# A nanobody against a DUF982 protein from Labrys

## How the binder sits

The starting design is a 117-residue nanobody (VHH) that lies along a helix and its neighboring loops on the target, a DUF982 domain-containing protein from Labrys. All structures and effects described here are computed predictions and may not reflect real binding.

Target sequence: MHVHIWSSPVRLKNGAGQPRIIATTEEAANFLLLNWPIETGEKFVEARRACLDVVNGIRPPDDARQAFIDACEEAGLSVVS

Starting design: QVQLQESGGGLVQPGGSLRLSCAASGFTLSDHSSRWYRQAPGEEREFVAFIDDDGSITNYADSVKGRFTISRDNGKNTLYLQMNSLKPEDTAVYFCVAILSATGRSWGQGTQVTVSS

Predicted structure:
């Protein structure tokens, strides 16, 4: 199975809980579909599209990483290193 | 066999508190993200609160931030909504939802909350 690993992971924190680590396009896509705190947003839509494009070999993996970060900012999630 | 059952609604005076419960059966609630929605008469259903699968991420509608708290008791397979400082505009039927898959959601039947003097 080919996994589209990012150059560095994204760490998410939105509360007192443990940070969540997202390190691959597949993990980001899953999180966007199953665990996303908002239901709308231009960056949310773009992040899902970028992940699909990466999985289909159209875009490099770090494009999905950046799109995911932008979606996190839109949703009010804190990206920590 | 998947079911969600809300309870804990009722009539309360402005400034009062209620805790809603949402008991899940047929699946493990902590494997999924969950939300509360509400719908007032003549209005569209609106988002209230979100909790992710491991409980580390929560989100709230601006209208309830600081007053409502979503939580989960994994031992009881139950989702909660603690509602404090209730206002008449919080009057609605409240629904819990579990996100089971990319296209599948399980909805409760709803519990009425009425805030009136």

Numbering runs sequentially along each chain, without an antibody scheme. Of the binder's three binding loops, CDR1 follows the target's Leu34 to Glu39, CDR2 spreads across its Asn14, Arg20, Asn35 and Pro37, and CDR3 reaches its Leu34 and Glu39. Each step makes substitutions in the parent, the best design so far, and is compared with it.

## Along the target's Leu33 to Glu39

Step 1 changes asparagine 59 to valine in CDR2 and isoleucine 99 to valine in CDR3. Asn59 touches the target's Pro37 and hydrogen-bonds to its backbone, while Ile99 rests on the target's Leu34. Under these substitutions, predicted binding is better, and the variant becomes the parent. Val59 trades the hydrogen bond for nonpolar contact with Pro37 and Leu77, and Val99 stays on Leu34. Nearby, the binder's Arg35 and Phe47 gain contacts with Pro37 as its Tyr37 leaves the target's Glu39. Better packing around the proline may be responsible, though this step cannot apportion the credit.

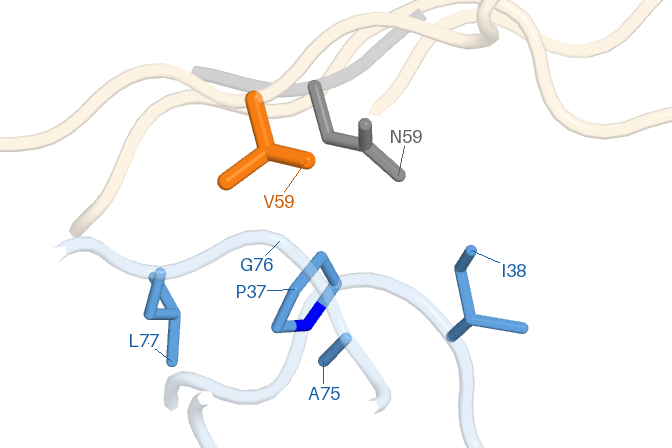
Asparagine 59 to valine near the target's Pro37 and Leu77, with the old side chain gray, the new one orange and target residues blue. Here and below, any dashes link polar atoms that lie close in one sampled model; only those that persist from model to model count as bonds in the text.

Step 2 changes arginine 35 to tyrosine in CDR1 and phenylalanine 50 to valine in CDR2. Arg35 hydrogen-bonds to the backbone of the target's Trp36 and Pro37 and forms a salt bridge, a pairing of opposite charges, with Glu39. Phe50 covers the target's Asn35 to Pro37. The predicted interaction loses much of its strength against the parent. No reliable placement emerges, and either the missing charge or the missing ring could be to blame.

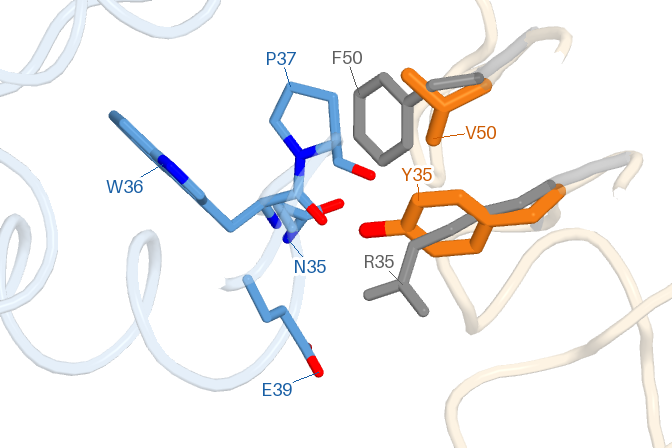
Arginine 35 to tyrosine and phenylalanine 50 to valine, laid onto the parent's pose beside the target's Asn35, Trp36, Pro37 and Glu39.

Step 3 changes that same phenylalanine 50 to tyrosine, and alanine 102 to glycine in CDR3, where the alanine touches the target's Leu33. Predicted affinity is severely compromised. Tyr50 keeps the ring's contacts and adds a hydrogen bond to the target's Asn35 backbone, but Gly102 only grazes the target, and the binder's Phe47 and Val59 lose packing. The hydroxyl may crowd its neighbors, or glycine may loosen the loop.

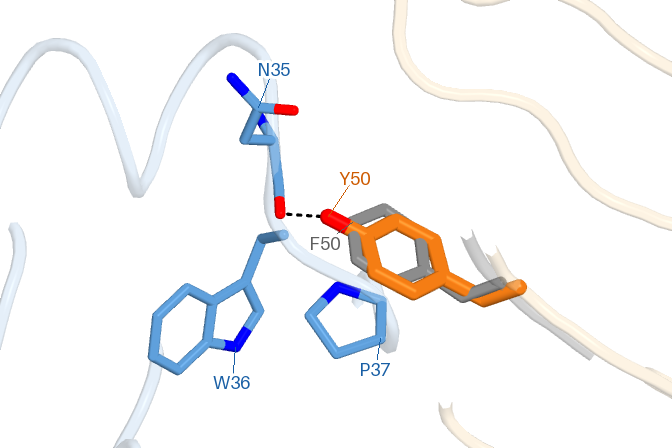
Phenylalanine 50 to tyrosine beside the target's Asn35, Trp36 and Pro37.

Step 4 changes serine 33 to aspartate in CDR1 and serine 101 to glutamine in CDR3. Ser33 hydrogen-bonds to the target's Leu34 backbone and touches its Asn35, while Ser101 just brushes Leu34. Carrying both, the binder is predicted to interact far more weakly than the parent, and its position becomes uncertain. Aspartate cannot donate a side-chain hydrogen bond as serine can, although the glutamine may also contribute.

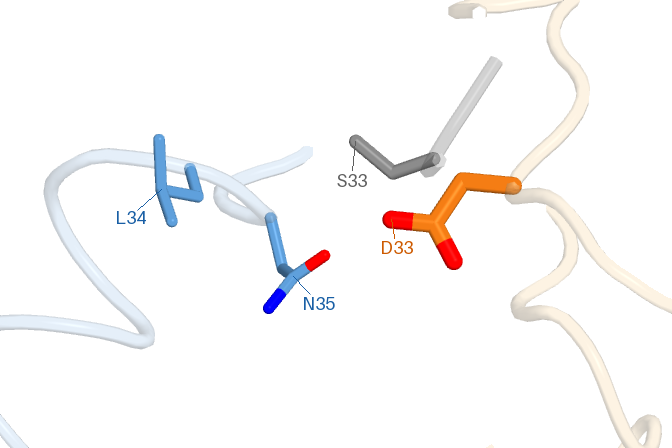
Serine 33 to aspartate beside the target's Leu34 and Asn35.

## CDR2 beside the target's Arg20

Step 5 changes aspartate 52, which forms a salt bridge with the target's Arg20, to leucine. With leucine, the binder is expected to hold the target less firmly. Leu52 lies against the target's Arg20, Phe31 and Asn35, but the binder's adjacent Asp53 loses its hold on Asn35. The bulkier side chain probably displaces that neighbor.

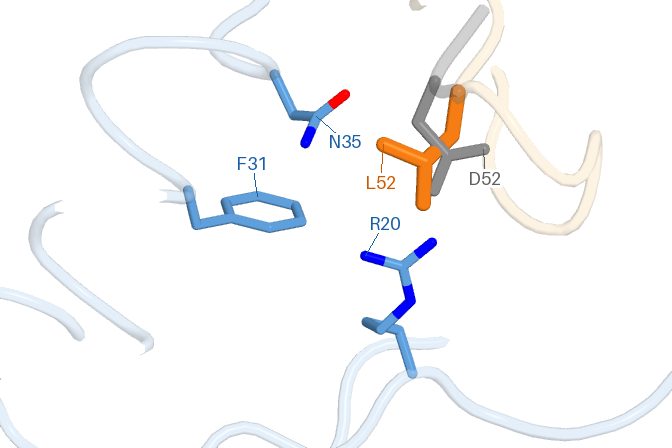
Aspartate 52 to leucine among the target's Arg20, Phe31 and Asn35.

Step 6 changes aspartate 53 to serine. Asp53 pairs with the target's Arg20, and both touches and hydrogen-bonds to its Asn35. Under this substitution, predicted binding is far worse. Ser53 keeps the hydrogen bonds but loses the salt bridge and packing, suggesting that aspartate's charge and reach matter here.

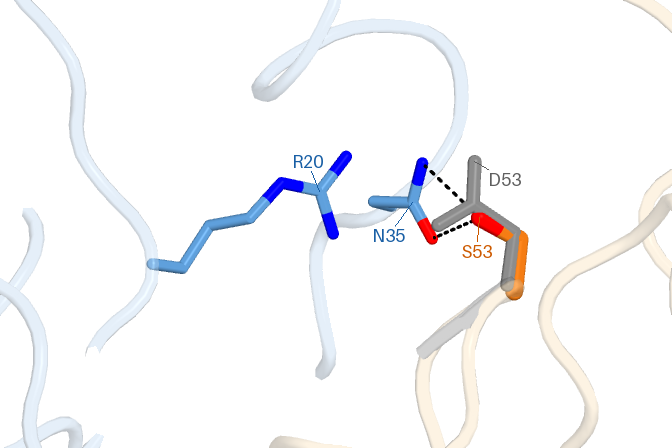
Aspartate 53 to serine beside the target's Arg20 and Asn35.

Step 7 changes aspartate 52, still paired with the target's Arg20, to threonine, and returns valine 99, on the target's Leu34, to isoleucine. The predicted interaction gains greatly in strength, and this variant becomes the parent. Thr52 nestles against the target's Phe31 and Asn35, leaving the binder's Asp53 contacts intact, while Ile99 remains on Leu34. Threonine may fit where leucine crowds, and isoleucine may cover Leu34 better, but neither is tested alone.

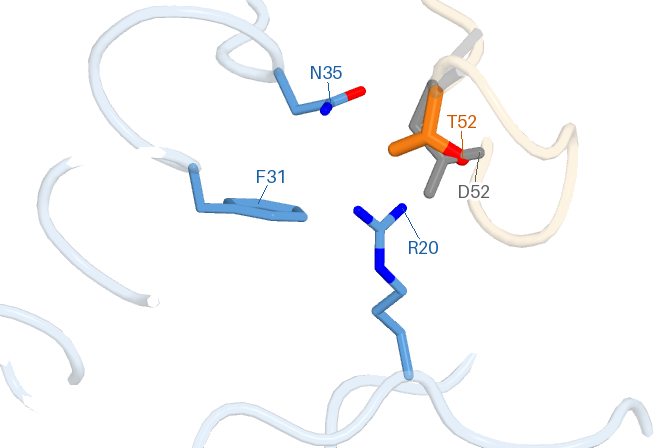
Aspartate 52 to threonine among the target's Arg20, Phe31 and Asn35.

Step 8 changes serine 56, which only skims the target's Asn14 and Arg20, to histidine. Predicted affinity is improved, and the histidine is carried forward. Its ring lies on the target's Gly17 and Gln18, and the binder's Thr58 gains a backbone hydrogen bond to the target's Asn14. The larger side chain apparently reaches loop surface that serine leaves uncovered.

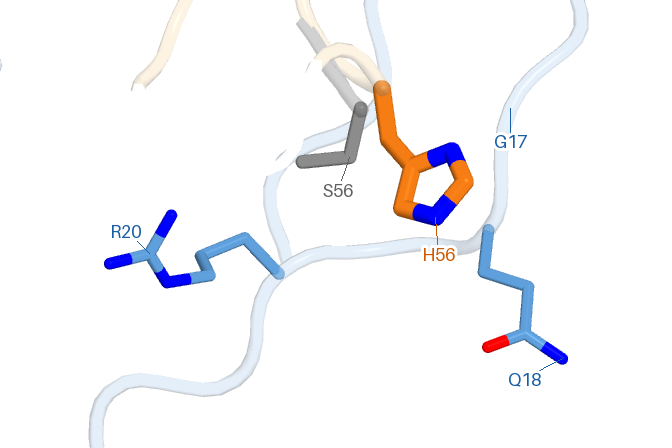
Serine 56 to histidine beside the target's Gly17, Gln18 and Arg20.

## The target's backbone, Pro37 and Glu39

Step 9 changes serine 33, which touches the target's Asn35 and bonds to its Leu34 backbone, to glutamine. Carrying glutamine, the binder forms a far weaker predicted interaction than the parent. Gln33 keeps those contacts and adds a hydrogen bond to the target's Trp36 backbone, yet the binder's Arg35 and Phe47 lose contacts with Pro37. The longer side chain seems to disturb its neighbors, costing more than the extra bond returns.

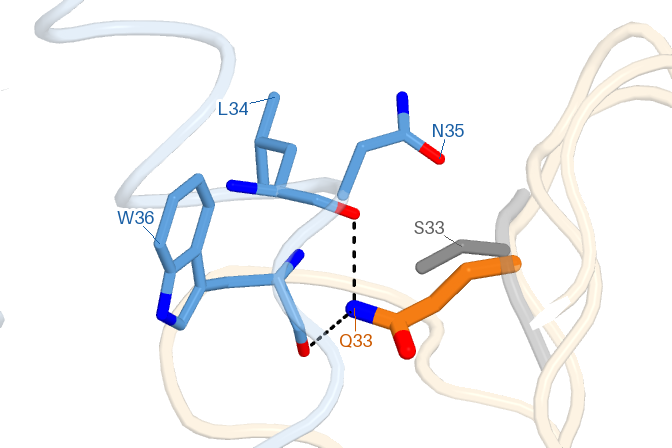
Serine 33 to glutamine beside the target's Leu34, Asn35 and Trp36.

Step 10 returns valine 59, now against the target's Pro37, Gly76 and Leu77, to asparagine. With asparagine, the binder is expected to hold the target less firmly. The hydrogen bond to the Pro37 backbone returns, but position 59 leaves Gly76 and Leu77, and the binder's Arg35 and Phe47 lose Pro37. This isolates one substitution from step 1 and suggests that the patch prefers nonpolar packing.

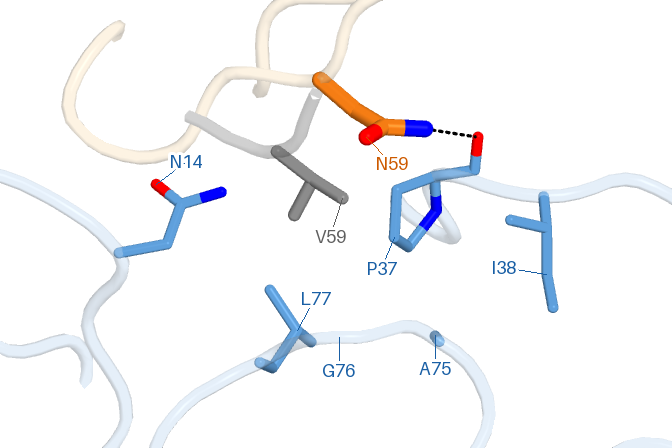
Valine 59 to asparagine near the target's Pro37, Gly76 and Leu77.

Step 11 changes serine 33 to phenylalanine and isoleucine 57 to histidine. Ser33 holds the target's Leu34 backbone, and Ile57, in CDR2, lies across its Leu12, Asn14 and Arg20. Under this pair, predicted binding is far worse, with no dependable pose. Crowding at position 33 would agree with the glutamine result, but the histidine could also be responsible.

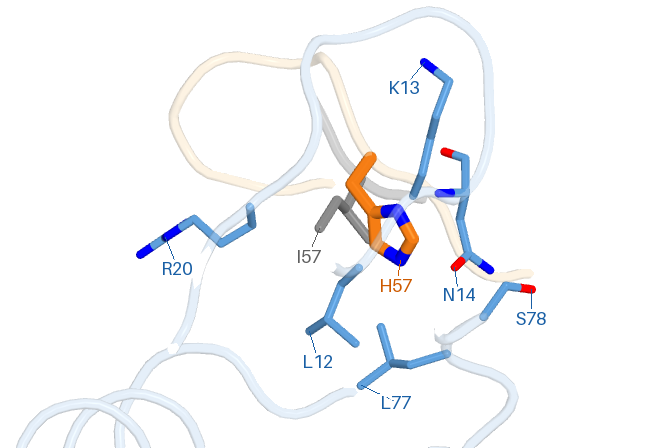
Isoleucine 57 to histidine, laid onto the parent's pose near the target's Leu12, Asn14 and Arg20.

Step 12 changes arginine 105, a CDR3 residue salt-bridged to the target's Glu39, to leucine. The predicted interaction loses strength against the parent. Leu105 scarcely reaches Glu39, and the binder's Arg35 no longer packs against it. Losing the charge pair is the likely cause.

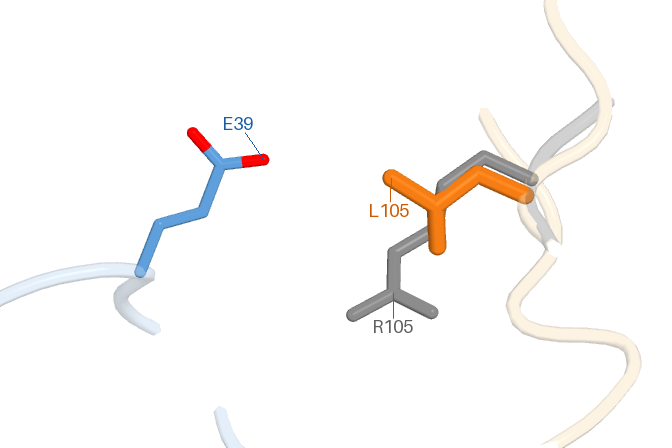
Arginine 105 to leucine beside the target's Glu39.

Step 13 changes arginine 35 to lysine and aspartate 53 to threonine. Arg35 engages the target's Trp36, Pro37 and Glu39, and Asp53 its Arg20 and Asn35. Predicted affinity is compromised. Lys35 keeps Pro37 and the salt bridge but loses the Trp36 hydrogen bond, while Thr53 keeps its bonds to Asn35 but loses Arg20. Either loss could matter, and the contacts do not explain why the drop is milder than with serine at 53.

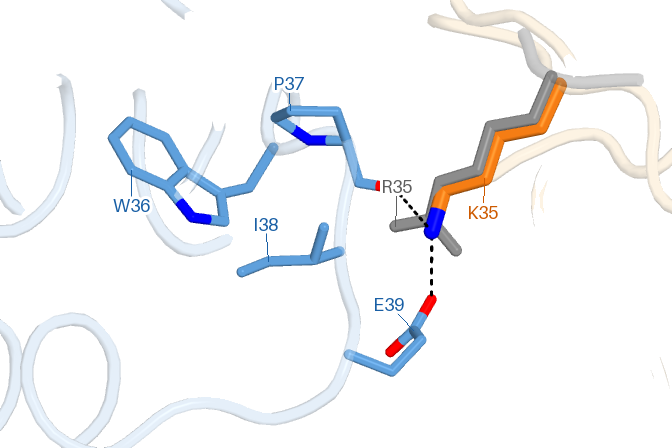
Arginine 35 to lysine beside the target's Trp36, Pro37 and Glu39.

## The tip of CDR2

Step 14 changes aspartate 53, between the target's Arg20 and Asn35, to tyrosine, and serine 101, at the fringe of its Leu33 and Leu34, to proline. Carrying these, the binder is predicted to interact far more weakly and has no well-defined placement. Tyrosine removes the charge and adds bulk, while proline may distort CDR3.

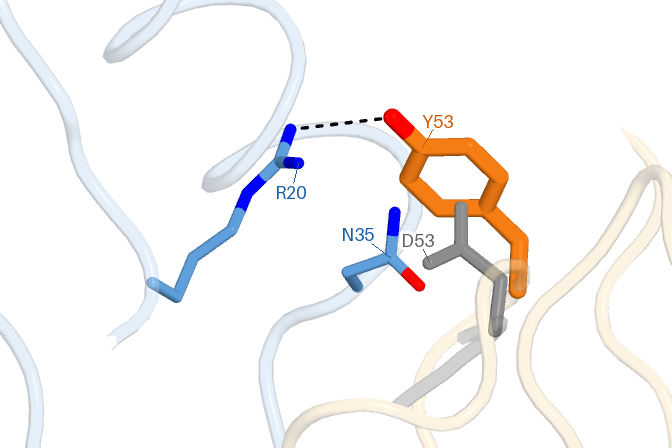
Aspartate 53 to tyrosine beside the target's Arg20 and Asn35.

Step 15 changes aspartate 54, another salt-bridge partner of the target's Arg20, to asparagine. With asparagine, the binder is expected to hold the target about as firmly, and the parent stays. Asn54 hydrogen-bonds to Arg20, which seems sufficient while the binder's Asp53 supplies a charge.

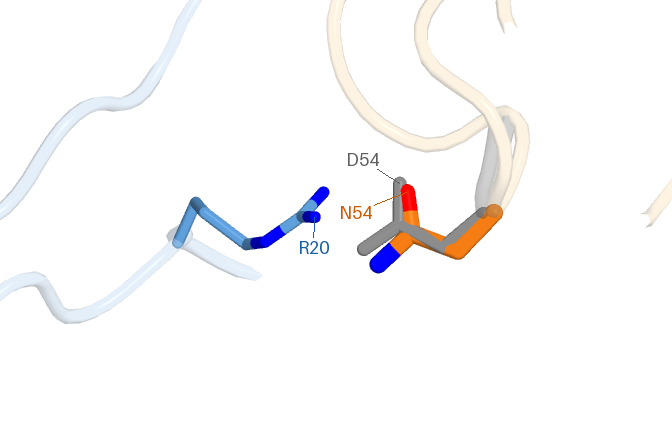
Aspartate 54 to asparagine beside the target's Arg20.

Step 16 changes aspartate 53 to arginine and histidine 56 to threonine. The aspartate links the target's Arg20 and Asn35, and the histidine covers its Gly17 and Gln18. Under these substitutions, predicted binding is far worse. Arg53 touches the target's Leu34 and keeps a backbone hydrogen bond to Asn35, while Thr56 hardly meets the target. Repulsion from Arg20 and the uncovered loop may both contribute.

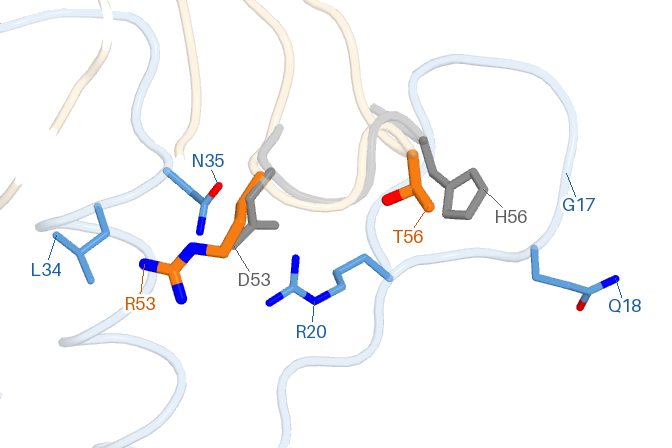
Aspartate 53 to arginine and histidine 56 to threonine near the target's Gly17, Gln18, Arg20, Leu34 and Asn35.

Step 17 changes aspartate 53 to glycine and histidine 56 to serine, replacing the same partners of the target's Arg20, Asn35, Gly17 and Gln18. The predicted interaction loses a great deal of strength. Both new residues make only glancing contact, and the binder's Thr52 leaves the target's Phe31. The decline fits the single-substitution results at both positions.

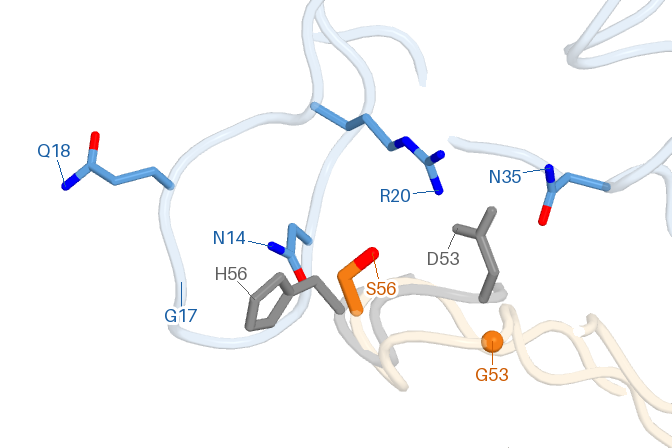
Aspartate 53 to glycine and histidine 56 to serine near the target's Asn14, Gly17, Gln18, Arg20 and Asn35.

## The assembled interface

The best design is the one from step 8, with a confidently modelled interface and far better predicted binding than the start. It carries aspartate 52 to threonine, serine 56 to histidine and asparagine 59 to valine, with Ile99 restored.

Final design: QVQLQESGGGLVQPGGSLRLSCAASGFTLSDHSSRWYRQAPGEEREFVAFITDDGHITVYADSVKGRFTISRDNGKNTLYLQMNSLKPEDTAVYFCVAILSATGRSWGQGTQVTVSS

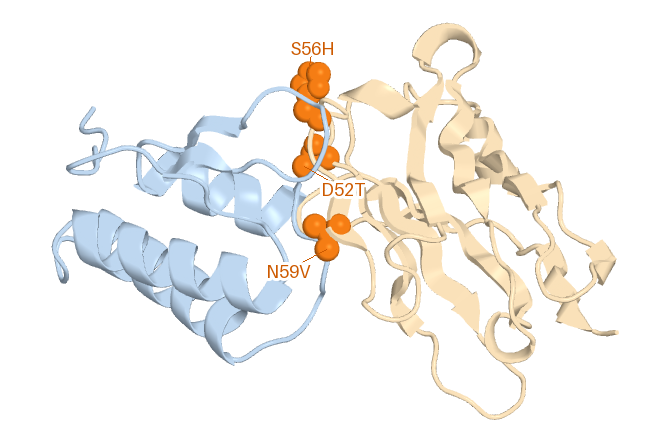
The final complex, with the target pale blue, the binder pale orange and the side chains that differ from the start as orange spheres.

## What this target wants

The predictions favor a binder that pairs charges at particular positions: Asp53 with the target's Arg20, and Arg105, probably alongside Arg35, with its Glu39. Position 54 can be neutral and polar. A small hydrogen-bond donor, Ser33, suits the target's Leu34 backbone.

Around these, they favor close packing from Val59 on the target's Pro37 and Leu77, and His56 on its Gly17 and Gln18. Thr52, Phe50, Ile57, Ile99 and Ala102 belong to the favored arrangement too, though their evidence comes from paired substitutions.

They disfavor bulk at binder positions 33 and 52, losing the aspartate at 53 or the positive charge at 105, and any extra hydrogen bond that comes at the expense of packing around the target's Pro37.